# A minibinder on the surface of TolB

The surface covered by this binder combined an exposed strand edge, a neighboring hydrophobic patch and several loops. It belonged to the translocation protein TolB of Enterobacterales. The 66-residue minibinder paired its first strand with that edge and laid two helices alongside it.

The target sequence: MKTHAEGESCTHEFWVPDGSALMYVSYMKGRQQRHICRFDPQSGSDEVLMEMPACSHLMSNHDGSLLVGDGSGTPVDVQDAQGYSIQNDPWLYVFDAKRRRQARLAAHNSSWRVLDGDRQVTHPHPSFTPDDRQVLFTSDVEGKPALYLAELPEQLFD

The starting binder: RVFKIEFSDDDEDLMYQLQRMQQDYHEYFKSKDPGDKSPAGLKANKRLRAFLAKVLERGHNLRERD

All structures and effects here were predicted by a structural model, so they are plausible but untested. Each variant was built on the best design up to that point, called the parent, and mutations always refer to the binder.

## The strand edge

K4→E ranked higher than the start and became the parent. Lysine, on the first strand, had formed a salt bridge with TolB E142. Glutamate kept the contact with target Y148 and added A146, but put a like charge near E142, so the contacts did not readily explain the gain.

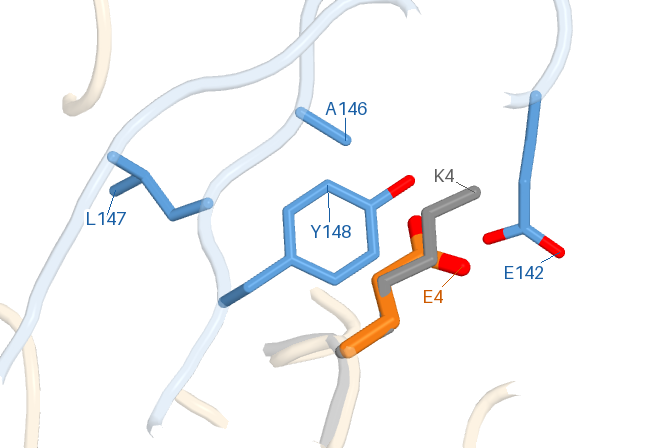
K4→E near target E142, A146 and Y148, with the old side chain gray, the new one orange and target residues blue. In every panel, a dashed line is a polar contact in that particular model; the description keeps to bonds found in a majority of the models.

## The helices and their flanks

F29→G + R49→K scored below the parent. On the first helix, glycine gave up a ring that had rested against TolB E13, F14, W15 and L22. On the second, lysine lost arginine's contact with target P17 and its salt bridge to D132. Either loss could have been responsible.

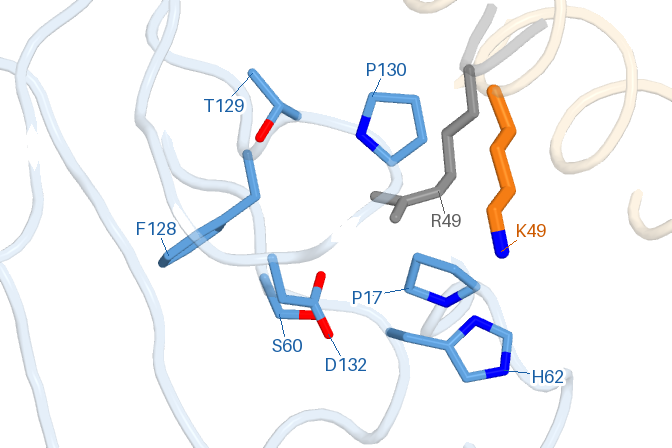
R49→K with target P17, P130 and D132.

The predicted effect of F3→Y + L18→R + L56→M was negative. Tyrosine added a hydrogen bond to TolB E151, and methionine kept leucine's partners. Arginine, on the first helix, gained hydrogen bonds but placed a charge against target L136 and L147, which may have cost more than those bonds returned.

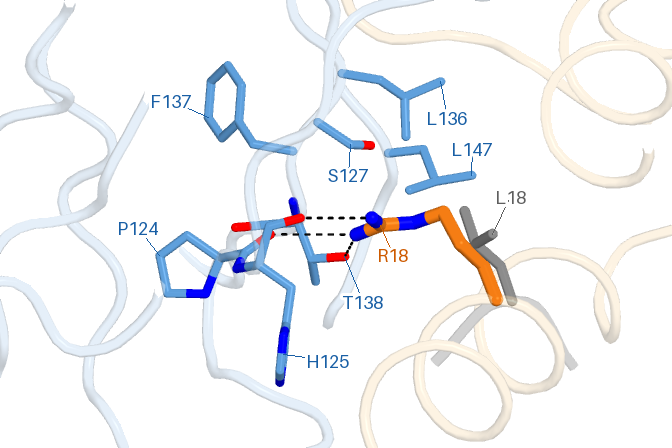
L18→R among target P124, H125, L136, T138 and L147.

F7→W + Y25→R ranked far lower than the parent. In the loop after the first strand, tryptophan only grazed TolB L147, where phenylalanine had packed. On the first helix, arginine retained target M59 but lost tyrosine's contact with F14 and its hydrogen bond to the W15 backbone.

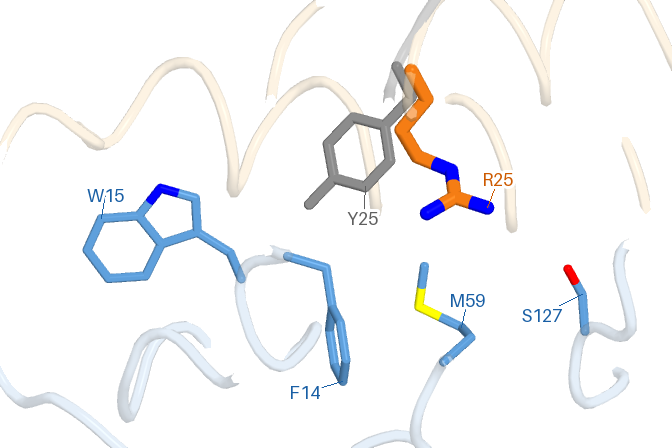
Y25→R beside target F14, W15 and M59.

F7→W + G35→R was strongly disfavored by the calculation. This time tryptophan did lie against TolB L147, and arginine on the second helix reached target H4 and F39, although binder L52 left target P130 and L136. The shared F7→W was a suspect in both large drops, but it was never tested alone.

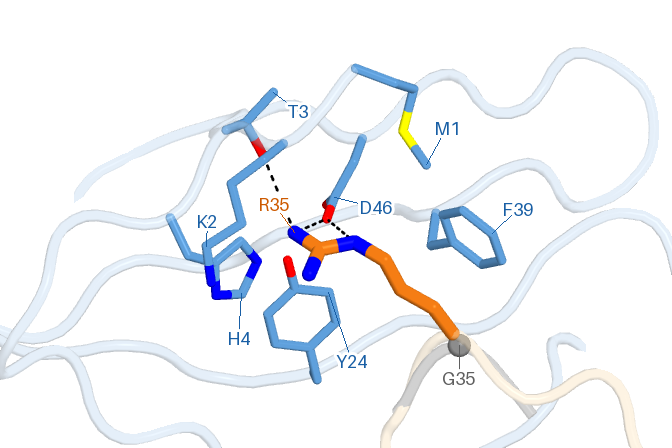
G35→R near target H4 and F39.

Q23→A scored level with the parent and was not kept. Alanine on the first helix still met TolB Q120, suggesting that glutamine's amide contributed little.

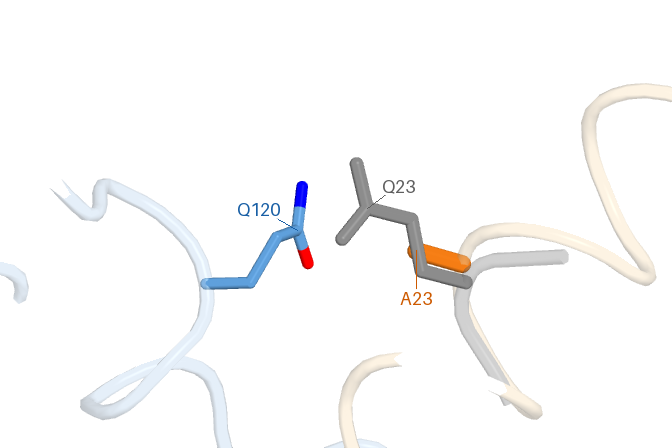
Q23→A next to target Q120.

With L18→M + N45→D + R63→P, the design was far less likely to bind, by the model. Methionine traded TolB L147 for L136, and aspartate, like asparagine, only skimmed target W15 and P17. Proline removed a salt bridge to target E142 and, lacking a backbone amide hydrogen, may also have disturbed the binder's second strand.

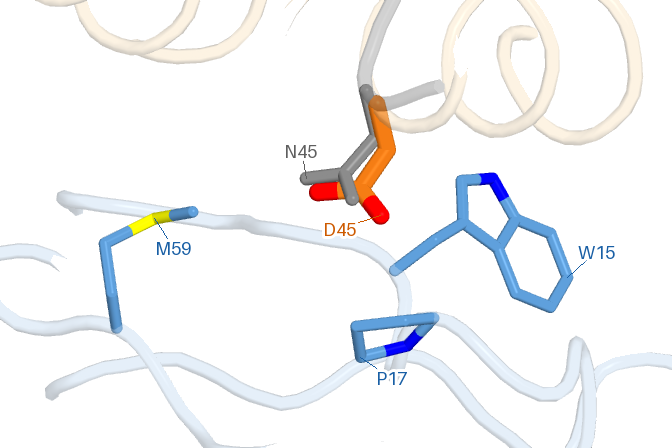
N45→D with target W15, P17 and M59.

R1→M + H26→R + N45→M had a roughly neutral predicted effect, and the parent stayed. The first residue kept its backbone hydrogen bond with TolB E151 but lost the salt bridge. On the helices, R26 reached target H57, while M45 settled against target F14, W15, P17 and M59. Gains and losses may have cancelled.

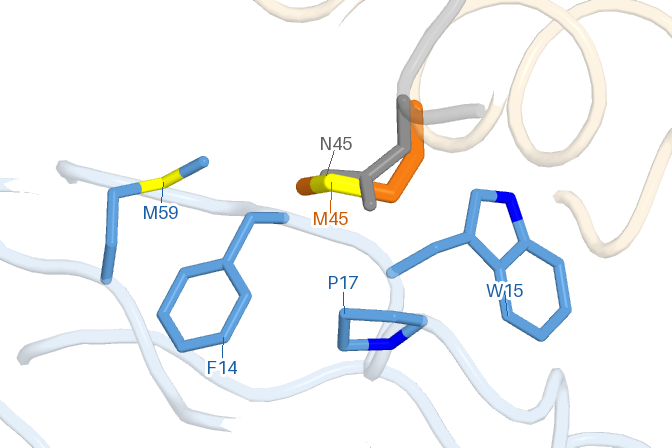
N45→M with target F14, W15, P17 and M59.

L42→T ranked lower. Leucine on the second helix had leaned on TolB W15, whereas threonine met G19 instead. A shorter, more polar side chain was probably a poorer partner for the tryptophan.

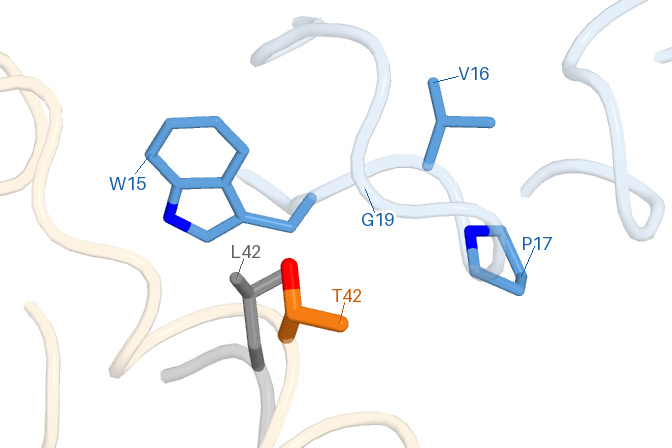
L42→T near target W15 and G19.

V2→F + I5→F + M15→F scored far below the parent. The original residues, on the first strand and first helix, had covered the region around TolB L147 and Y148. The model could not place this variant reliably, so crowding by the added rings remained only a guess.

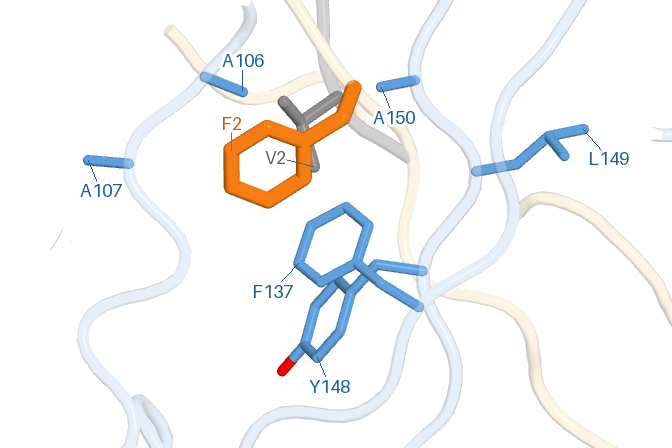
V2→F with target F137, Y148 and A150.

## The helices against the target's loops

M15→I + H26→D + P34→W was favored by the calculation and carried forward. Isoleucine kept TolB L147 while losing P145 and A146, and aspartate formed a hydrogen bond with target H12. At the start of the second helix, proline had touched only target E13, whereas tryptophan also spread over K2, C10, L22, Y24 and F39. This variant alone could not assign the credit.

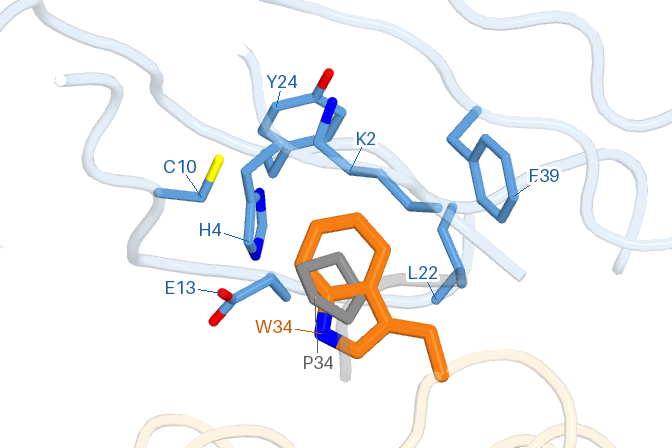
P34→W among target K2, C10, E13, L22, Y24 and F39.

W34→G had a negative predicted effect. Glycine made no lasting contact with TolB, leaving the patch under the tryptophan vacant. This single mutation supported the value of the large ring, although glycine's flexibility may have contributed too.

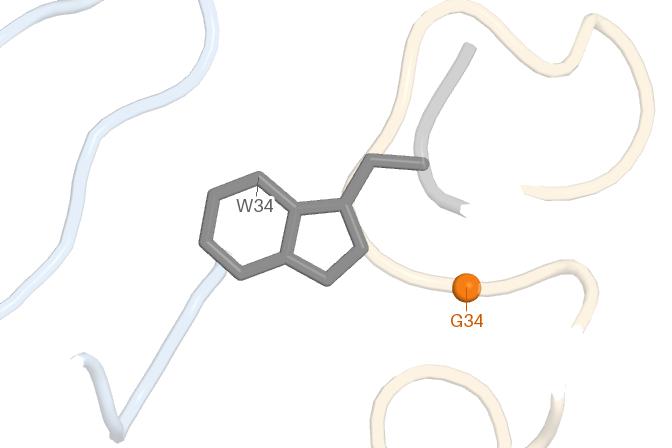
W34→G, with the old binder laid onto the new pose and no target residue near enough to draw.

Y16→A left the design less likely to bind, by the model. Tyrosine on the first helix had covered V121 in a TolB loop, which alanine could not reach. The loss of that nonpolar contact was the likely cause.

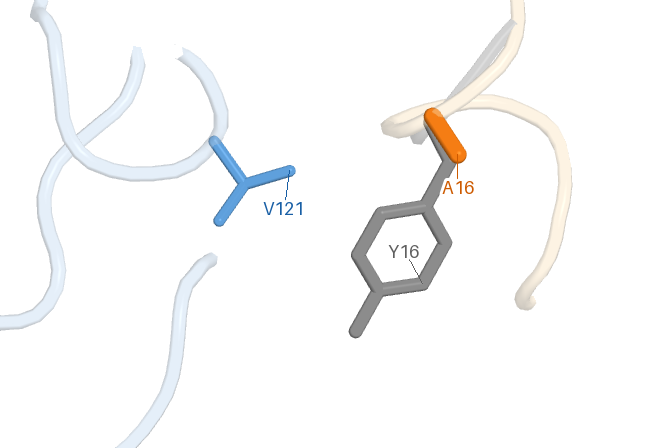
Y16→A beside target V121.

Q19→A + N45→H scored above the parent and replaced it. Alanine exchanged a hydrogen bond to TolB T138 for nonpolar contact with V121. Histidine preserved the hydrogen bond that asparagine made to the target W15 backbone in this parent, and lay against P17 and M59. Either mutation, or both, could have helped.

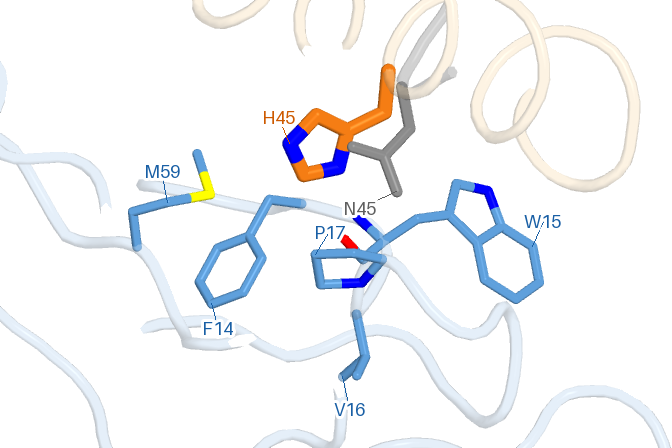
N45→H with target W15, P17 and M59.

## The first strand, its loop and the second helix

E4→W ranked about even with the parent and was not adopted. Tryptophan removed the like charge near TolB E142 and kept contact with Y148, but lost A146. The extra bulk brought no evident benefit.

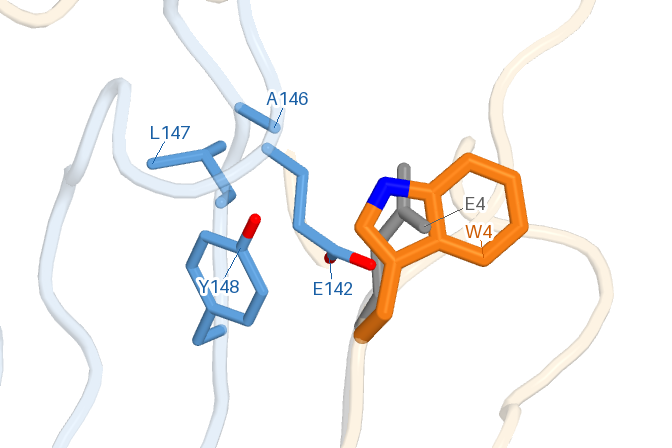
E4→W near target E142, A146 and Y148.

The calculation was similarly indifferent to V2→I + E4→A, so the parent remained. Isoleucine held TolB F137 and Y148 while exchanging A150 for A106, and alanine still touched Y148. Since such different residues were tolerated at binder position 4, the earlier gain may have come from removing lysine.

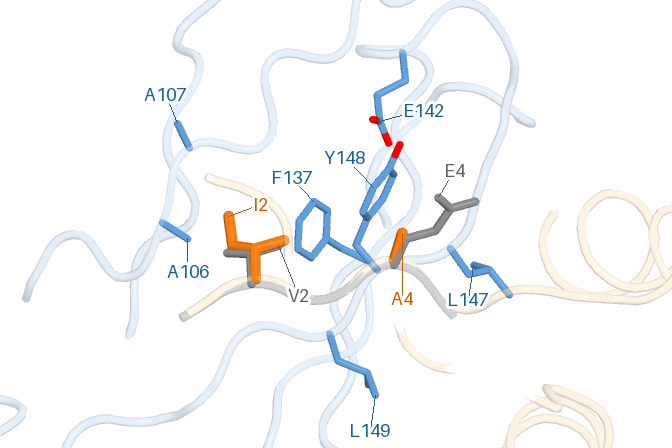
V2→I + E4→A with target A106, F137, E142 and Y148.

F7→P + L42→F had a strongly negative predicted effect. F42 kept leucine's contacts with TolB W15 and G19. Proline, however, lost target L147, as did binder L18, and the salt bridge from binder E12 to target K144 disappeared. These changes pointed toward the loop mutation without isolating it.

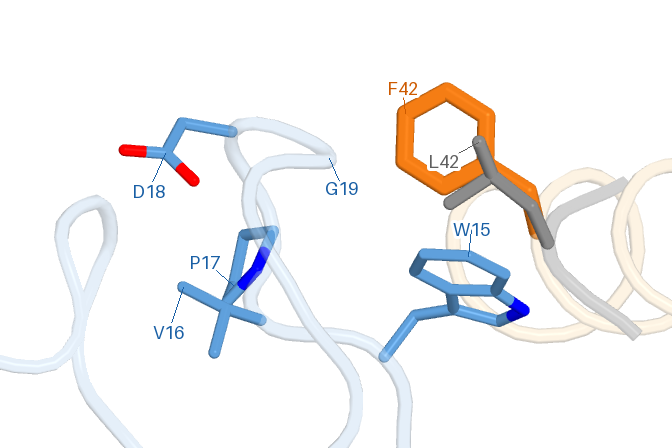
L42→F beside target W15 and G19.

## The whole interface

The best design carried K4→E + M15→I + Q19→A + H26→D + P34→W + N45→H. It ranked far higher than the start, and its interface was predicted with confidence.

Its sequence: RVFEIEFSDDDEDLIYQLARMQQDYDEYFKSKDWGDKSPAGLKAHKRLRAFLAKVLERGHNLRERD

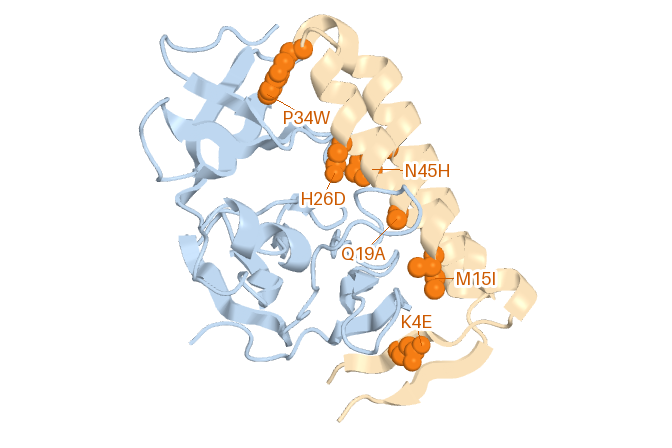
The final complex, with TolB pale blue, the binder pale orange and side chains that differ from the start as orange spheres.

The predictions favored a binder whose residues 1, 3 and 5 paired through their backbones with the TolB strand edge, while hydrophobic I5, F7, I15 and L18 surrounded target L147. Single mutations supported large aromatics at binder positions 16 and 34, and leucine over threonine at 42. Binder Y25 and F29 supplied further rings around target F14. Alanine at 19 and histidine at 45 were favored as a pair, whereas position 23 tolerated alanine and position 4 accepted varied replacements for lysine.

The calculations argued against trimming binder Y16, W34 or L42. On the less direct evidence of combined mutations, they also disfavored replacing F7, L18, Y25 or F29, putting proline in the second strand, and loading positions 2, 5 and 15 with aromatic rings at once.